# Side-chain changes in an antibody Fv designed against a Cytophagales Rieske (2Fe-2S) protein

Target, the Rieske (2Fe-2S) protein from Cytophagales: MIKLFSSEEEATQQVPLGKSVLLRAADANGEEEKICLSHTKDGFFAVQNTCTHAGEDLHKGFINEQNEIVCPLHSYCFNLKTGHATRGNATSLKTYRLEWKNDEATNQKALFIDL

Starting Fv, with heavy (HC) and light (LC) chains each numbered sequentially: VH: QVQLTESGPGLVAPSQSLSITCTVSGFSLTSYEVHWVRQPPGKGLEWLVVILPDGSTYYNSALKSRLSISKDNSKSQVFLKMNSLQTDDTAMYYCARLGRDDYWGQGTTLTVSS VL: DIELTQSPATLSVTPGDSVSLSCRASQSISNVLHWYQQKSHESPRLLIKYASLSVSGIPSRFSGSGSGTDFTLSINSVETEDFGMYFCQQSFIEPETFGGGTKLEIK

Co-folded model of the target and the binder:
Amino acid sequence: MIKLFSSEEEATQQVPLGKSVLLRAADANGEEEKICLSHTKDGFFAVQNTCTHAGEDLHKGFINEQNEIVCPLHSYCFNLKTGHATRGNATSLKTYRLEWKNDEATNQKALFIDL
Amino acid sequence: QVQLTESGPGLVAPSQSLSITCTVSGFSLTSYEVHWVRQPPGKGLEWLVVILPDGSTYYNSALKSRLSISKDNSKSQVFLKMNSLQTDDTAMYYCARLGRDDYWGQGTTLTVSS
Amino acid sequence: DIELTQSPATLSVTPGDSVSLSCRASQSISNVLHWYQQKSHESPRLLIKYASLSVSGIPSRFSGSGSGTDFTLSINSVETEDFGMYFCQQSFIEPETFGGGTKLEIK
């Protein structure tokens, strides 16, 4: 797993509650992923940033009251935990597992992503 | 085979606008993003803007009010525009495909002078 | 925006010396930091990607380390062709940013 942020404070500073951001990260082979990281009232969720309908950037959308990411074009909705389309006829988004783990180097809970 | 080539006006007067074209070959603008980076004489690199395959754009925060980027996928061209030029906009301007494999143009010099 | 601070601004060394160049980010950028070399009158050249991954065609004397906010480029046994400018760049979060650069020059 790859460390994204060293603390909850750092993660919230970069991704405020109710916001989504585009992150770029690479797996162990150097293959880059474009990730929509969202901070919801239920915590952080990570999905692919490319909308499966028309390829729009999901981080430019918004998080609705159901904690779904709403695509900026055509208002397709996706469940951030499962990646399933909840409004619109689209294939599911790739999801990424996030974990808060104690980082031995800092002795703080850090946010890790499984790529 | 991947190539990026910048072309621009060379010399421009203060308060005027810059227009620079990046012509790409060996890849599709529908598959790869293109960045603009500038370098004032004797200074460091300054990232300006990116245009993504879907047309989304992200700008340097300090320059956002003066910059725009667009592209024509069918002509394999990316266009950079900067308004209200000042003498400190004098720089080498590069277009580049950054990421897993980096490709840079040779750059084009812009001089902003009376 | 994420600020990258490179130090020192200038390194004066003799060929054969080993050196380390520092890049510090104002916020965590995970491992998404890249190192570039630029010689006079040339476009930048990618040396190291994602803090520590090698780039094809780059001599093995170049290596990178770090994650989070503190990153290092190491050059083991500097050669005469290595003199020039070195920049770090982050692409973790938009807008992307470059460091101010370190000049590696002959002593």

All structures and binding effects reported here were predicted by computation, not measured.

## Variant 1

HC Glu33Asp, HC Tyr58Asp and LC Ser28Lys were combined. Glu33 had formed salt bridges with target Arg24 and Lys34, Tyr58 had contacted target Asp57, His59 and Lys60, and Ser28 had hydrogen-bonded to target Leu4 and Glu10.

After these changes, predicted binding was far weaker, and the starting design remained the working design. No reliable pose emerged. A shorter acid at HC 33 may have fallen short of its partners, and Asp58 would have placed negative charge near target Asp57.

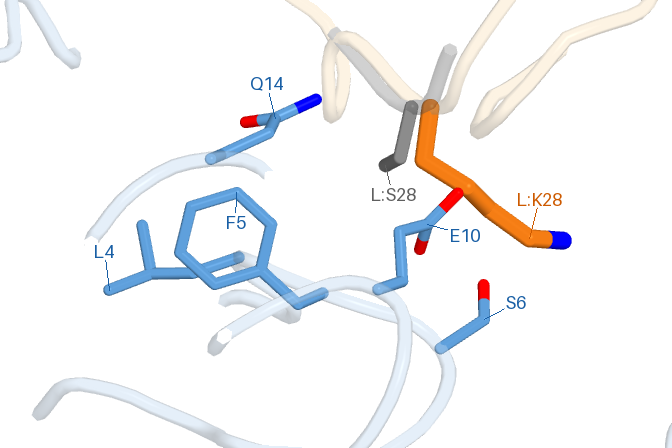
LC Ser28Lys overlaid on the earlier pose near target Leu4 and Glu10, with the old side chain gray, the new one orange and target residues blue. In every panel, a dashed line is a polar contact in that particular model; the text follows the consensus of the predictions, so the two can differ.

## Variant 2

HC Arg100Lys accompanied LC Phe92Tyr. Arg100 had only grazed target Gly30 to Glu32, whereas Phe92, in CDR-L3, had packed against target Leu4, Phe5 and Leu23.

The pair sharply lowered predicted affinity and was dropped. The complex could not be modelled confidently, although a hydroxyl would plausibly be costly in that hydrophobic patch.

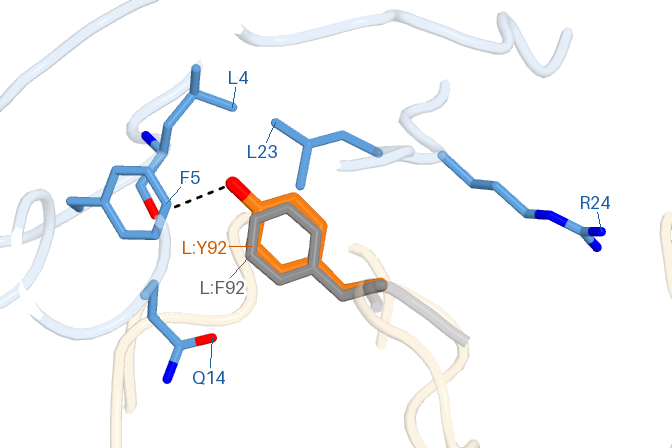
LC Phe92Tyr with target Leu4, Phe5 and Leu23.

## Variant 3

LC Ser91Lys and LC Ile93Leu altered CDR-L3. Ser91 had lain at the margin of target Arg24, and Ile93 had rested on target Gln14 and Leu23.

Introducing both produced a large predicted decline in binding, and neither was kept. The pose was uncertain, but a long cation beside target Arg24 may have caused crowding and repulsion.

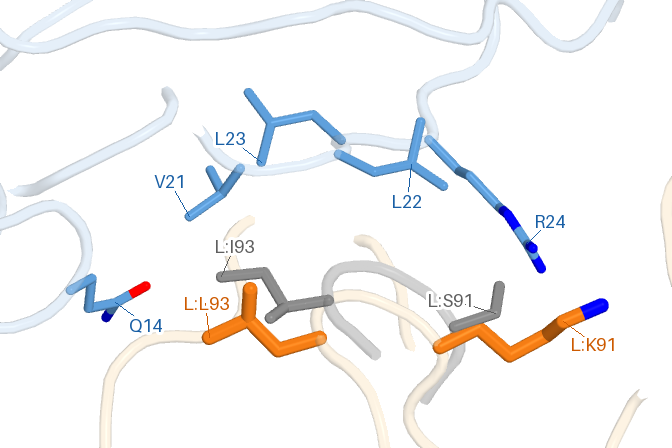
LC Ile93Leu and Ser91Lys with target Gln14, Leu23 and Arg24.

## Variant 4

This variant carried HC Ser56Tyr, LC Tyr50Trp and LC Leu53Ile. Ser56 had hydrogen-bonded to target Asp57, Tyr50 had packed on target Ala26 and bonded to Glu32, and Leu53 had brushed target Gly30.

It was expected to bind far more weakly than the working design and was discarded. Tyr56 lay against target His59 and Lys60, Trp50 covered target Ala25, Ala26 and Glu32, and Ile53 remained peripheral. Both hydrogen bonds vanished, as did that from HC Tyr58 to target Asp57, and the added packing apparently did not compensate.

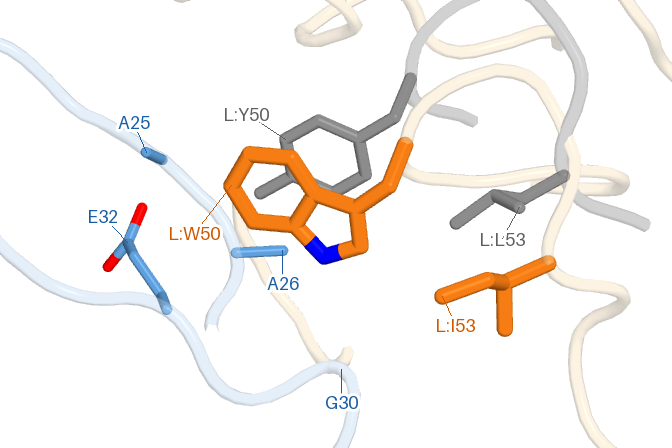
LC Tyr50Trp and Leu53Ile with target Ala26, Gly30 and Glu32.

## Variant 5

LC Gln27Lys and LC Ser30Gly altered CDR-L1, where Gln27 had hydrogen-bonded to target Gln14 and Ser30 to the backbone of target Lys3.

With these changes the binder was predicted to bind more loosely, so the working design stood. Lys27 still touched target Gln14, but both hydrogen bonds were gone, along with the salt bridge from HC Glu33 to target Lys34. Any of these losses could have contributed.

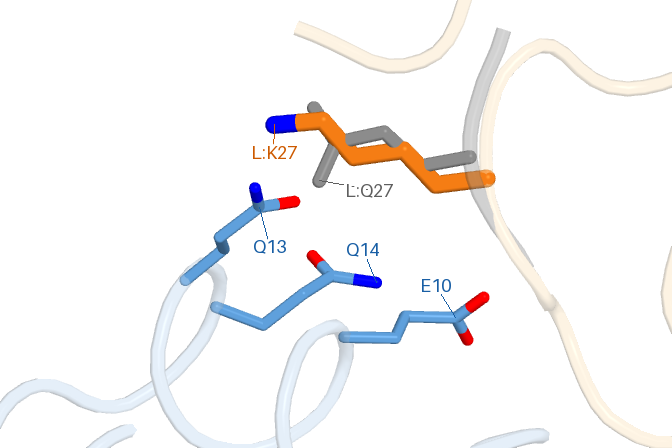
LC Gln27Lys with target Glu10 and Gln14.

## Variant 6

HC Ser56Asn was paired with HC Arg100Lys. Ser56, in CDR-H2, had bonded to target Asp57, while Arg100, in CDR-H3, had made little contact.

The pair raised predicted affinity, and this variant became the working design. Asn56 kept the hydrogen bond and added packing against target Asp57, and Lys100 formed a salt bridge with target Glu31. Both plausibly suited these acidic sites. The tolerance of Lys100 here pointed to LC Phe92Tyr as the likelier liability in variant 2.

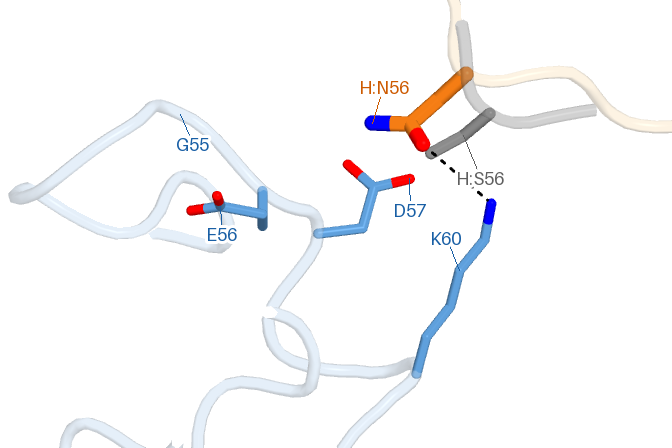
HC Ser56Asn with target Glu56 and Asp57.

## Variant 7

HC Asp54Ser and HC Tyr58Phe further altered CDR-H2. Asp54 had skimmed target Gly55, and Tyr58 had packed on target Leu22, Asp57 and His59 while hydrogen-bonding to Asp57.

Introducing them gave a large predicted improvement, and both entered the working design. Ser54 hydrogen-bonded to target Asp57, Phe58 retained the packing on target Leu22 and His59, and HC Asn56 gained contacts with target Glu56 and Lys60. Replacing an acid with a neutral donor beside an acidic loop probably helped, although neither change was tested alone.

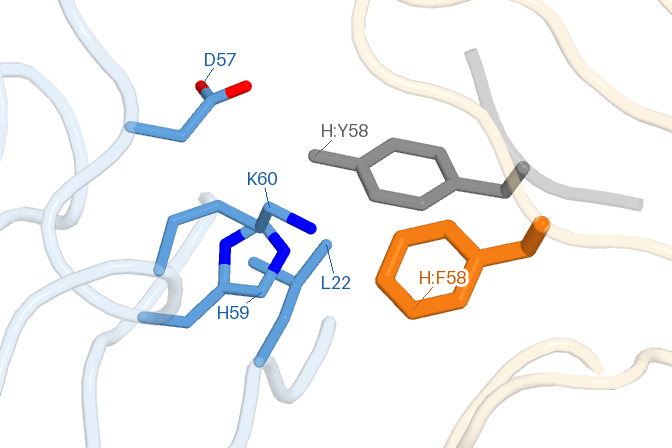
HC Tyr58Phe with target Leu22, Asp57 and His59.

## Variant 8

HC Phe58Leu and LC Tyr50Asn replaced two aromatic residues. Phe58 had covered target Leu22 and His59, and Tyr50 had covered target Ala25 and Ala26 and bonded to Glu32.

This variant was expected to bind much more weakly and was set aside. Leu58 scarcely reached its neighbours, while Asn50 kept the hydrogen bond but lost target Ala25. The smaller side chains probably left the interface underpacked.

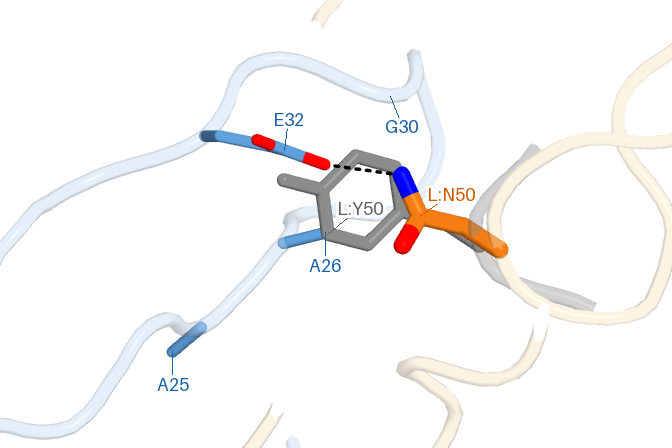
LC Tyr50Asn with target Ala25, Ala26 and Glu32.

## Variant 9

The changes were LC Ser28Leu, Tyr50Ile and Glu94Leu. Ser28 had hydrogen-bonded to target Ser6 and Glu10, Tyr50 had bonded to target Glu32, and Glu94 had formed a salt bridge with target Arg24.

Afterwards, modelled binding was far looser, and none was retained. Leu28 packed on target Lys3 and Phe5, Ile50 on target Ala26, and Leu94 on target Arg24. The aliphatic side chains could not replace the polar bonds, which likely explained the decline.

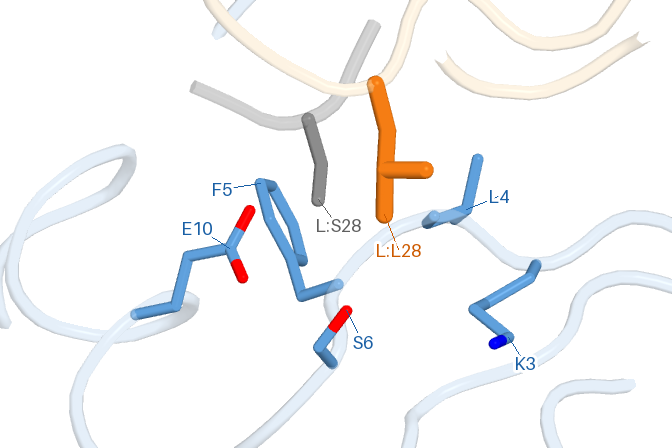
LC Ser28Leu with target Lys3, Phe5, Ser6 and Glu10.

## Variant 10

HC Glu33Arg was combined with LC Gln27Pro and LC Ser28Ala. Glu33 had paired with target Arg24 and Lys34, while Gln27 and Ser28 had bonded to target Gln14, Ser6 and Glu10.

The combination greatly lowered predicted affinity and was rejected. No dependable pose was obtained. Arg33 would have faced two positive charges, and neither new LC side chain could hydrogen-bond.

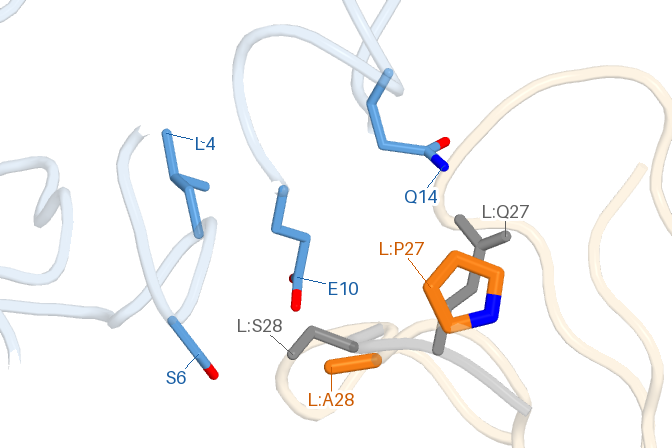
LC Ser28Ala and Gln27Pro with target Ser6, Glu10 and Gln14.

## Variant 11

HC Asn56His accompanied LC Gln27Ala. Asn56 had hydrogen-bonded to target Glu56 and Asp57, and Gln27 to target Gln14.

Introducing the two brought a predicted decline, leaving the working design unchanged. His56 bonded to target His59 instead of the acids, and Ala27 made only faint contact. Losing the original hydrogen bonds was a plausible cause, consistent with variants 4 and 5.

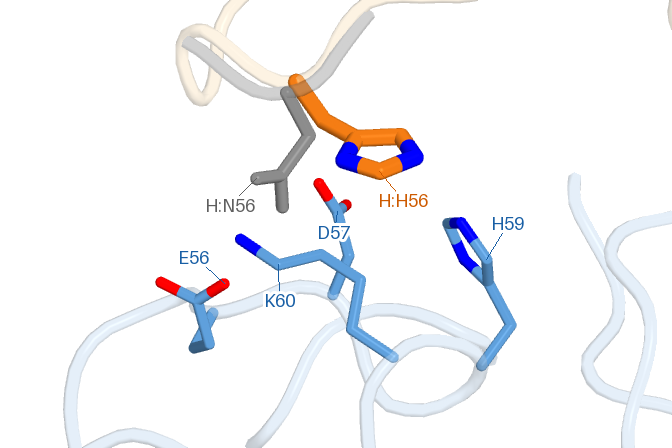
HC Asn56His with target Glu56, Asp57 and His59.

## Variant 12

This variant combined HC Leu52Gln, HC Phe58Tyr and LC Glu96Arg. Leu52 had loosely bordered target Leu22, Arg24 and nearby residues, Phe58 had packed on target Leu22 and His59, and Glu96 had formed a salt bridge with target Arg24.

It was expected to bind about as tightly as the working design, which was retained. Gln52 stayed marginal, Tyr58 regained its bond to target Asp57 as HC Ser54 lost its own, and Arg96 sat near the like-charged target Arg24. The contacts did not explain why this charge reversal was tolerated.

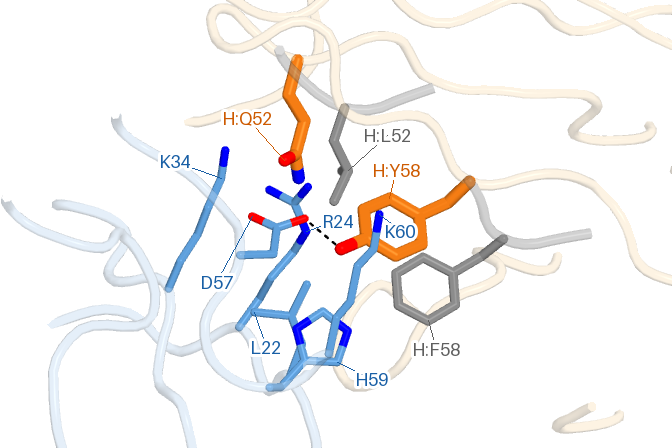
HC Phe58Tyr and Leu52Gln with target Leu22, Arg24, Asp57 and His59.

## Variant 13

HC Leu52Val was paired with HC Lys100Tyr. Leu52 had made only glancing contacts, and Lys100 had formed a salt bridge with target Glu31.

After these changes the binder was predicted to bind far more loosely, and both were dropped. The pose was unreliable, so removal of the charge facing target Glu31 was only a possible explanation.

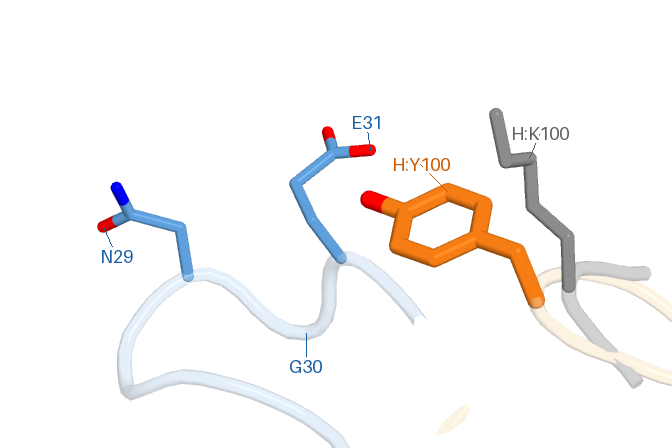
HC Lys100Tyr with target Gly30 and Glu31.

## Variant 14

HC Leu52Phe accompanied LC Phe92Arg. Leu52 had lightly touched target Leu22, while Phe92 had packed on target Leu4, Phe5 and Leu23 and shared a backbone hydrogen bond with Arg24.

The pair steeply reduced predicted affinity and was not adopted. Phe52 packed on target Leu22, which HC Phe58 lost. Arg92 bonded to the target Leu4 backbone but kept only the Leu23 packing and lost the Arg24 bond, suggesting that a charged chain suited this hydrophobic patch poorly.

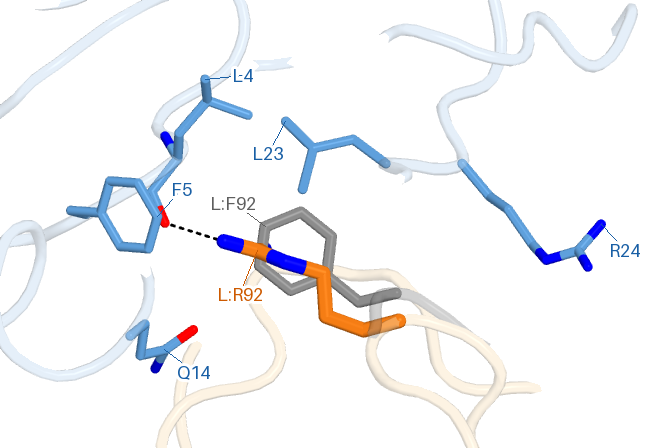
LC Phe92Arg with target Leu4, Phe5, Leu23 and Arg24.

## Variant 15

The changes were HC Leu52Val, HC Gly99Ile and LC Phe92Leu. Leu52 had been peripheral, Gly99 had just reached target Glu32, and Phe92 had occupied the target's hydrophobic patch.

Introducing them led to a large predicted decline, and the working design stood. Without a credible pose the cause remained open. Leu92 may have underfilled the patch, Ile99 may have strained CDR-H3, and Val52 had also been present in variant 13.

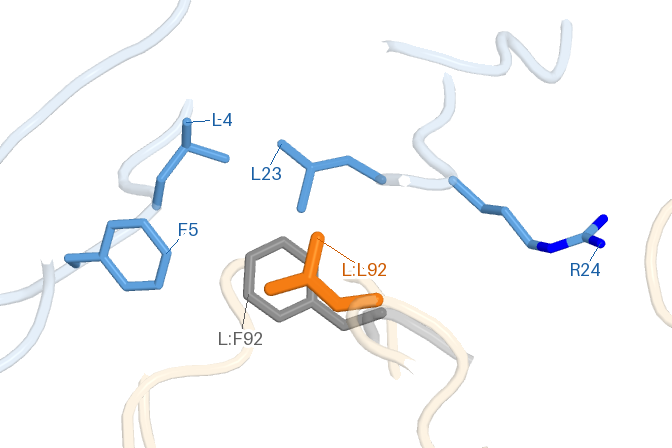
LC Phe92Leu with target Leu4, Phe5 and Leu23.

## Variant 16

LC Ser30Ala, Val32Ala and Leu53Phe were combined. Ser30 had bonded to the target Lys3 backbone, Val32 had packed on target Arg24, and Leu53 had barely reached target Gly30.

This variant was expected to bind more tightly and became the working design. Both alanines made little contact, but Phe53 lay against the target's Ala28–Asn29–Gly30 loop. LC Asn31 and Ser28 gained hydrogen bonds to the backbones of target Ala26 and Leu4, respectively. The ring's reach and a closer CDR-L1 fit may have outweighed the lost contacts.

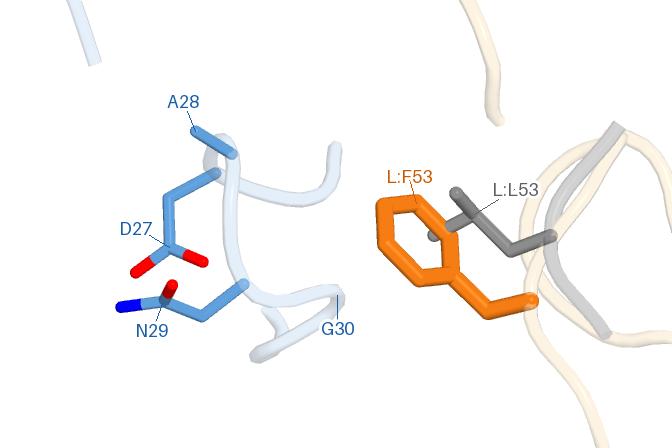
LC Leu53Phe with target Ala28, Asn29 and Gly30.

## Final design and target preferences

Variant 16 was best overall, with a confidently modelled interface and far stronger predicted binding than the start. It carried HC Asp54Ser, Ser56Asn, Tyr58Phe and Arg100Lys, and LC Ser30Ala, Val32Ala and Leu53Phe.

Final sequence: VH: QVQLTESGPGLVAPSQSLSITCTVSGFSLTSYEVHWVRQPPGKGLEWLVVILPSGNTFYNSALKSRLSISKDNSKSQVFLKMNSLQTDDTAMYYCARLGKDDYWGQGTTLTVSS VL: DIELTQSPATLSVTPGDSVSLSCRASQSIANALHWYQQKSHESPRLLIKYASFSVSGIPSRFSGSGSGTDFTLSINSVETEDFGMYFCQQSFIEPETFGGGTKLEIK

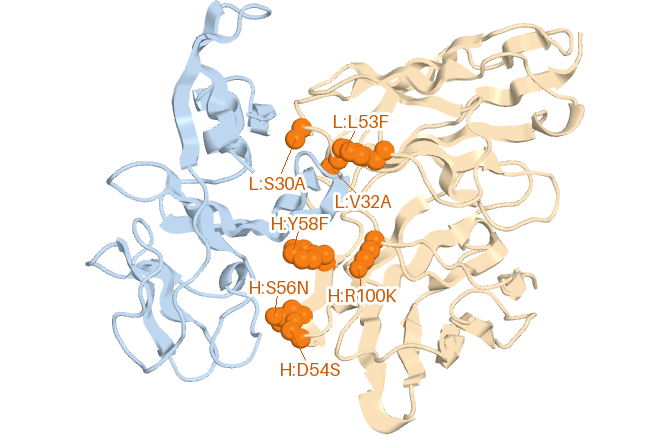
The final complex, with the target pale blue, the binder pale orange and side chains differing from the start as orange spheres.

Because changes were always grouped, preferences at single positions were inferred. The predictions favored aromatic packing at four sites: LC Phe92 on target Leu4, Phe5 and Leu23; LC Tyr50 on target Ala25, Ala26 and Glu32; LC Phe53 on the target Ala28–Gly30 loop; and Phe, or possibly Tyr, at HC 58 on target Leu22 and His59.

They also favored glutamates at HC 33 and LC 94 facing target Arg24, while the one at LC 96 appeared less critical. Compact neutral donors at HC 54 and 56 suited target Glu56 and Asp57, and LC Gln27 and Ser28 supplied hydrogen bonds to target Gln14 and Leu4. The predictions disfavored variants that replaced LC Phe92 or Tyr50, removed the ring at HC 58, put a ring at HC 56, placed a cation at HC 33 or LC 91, or traded several polar bonds for hydrophobic bulk.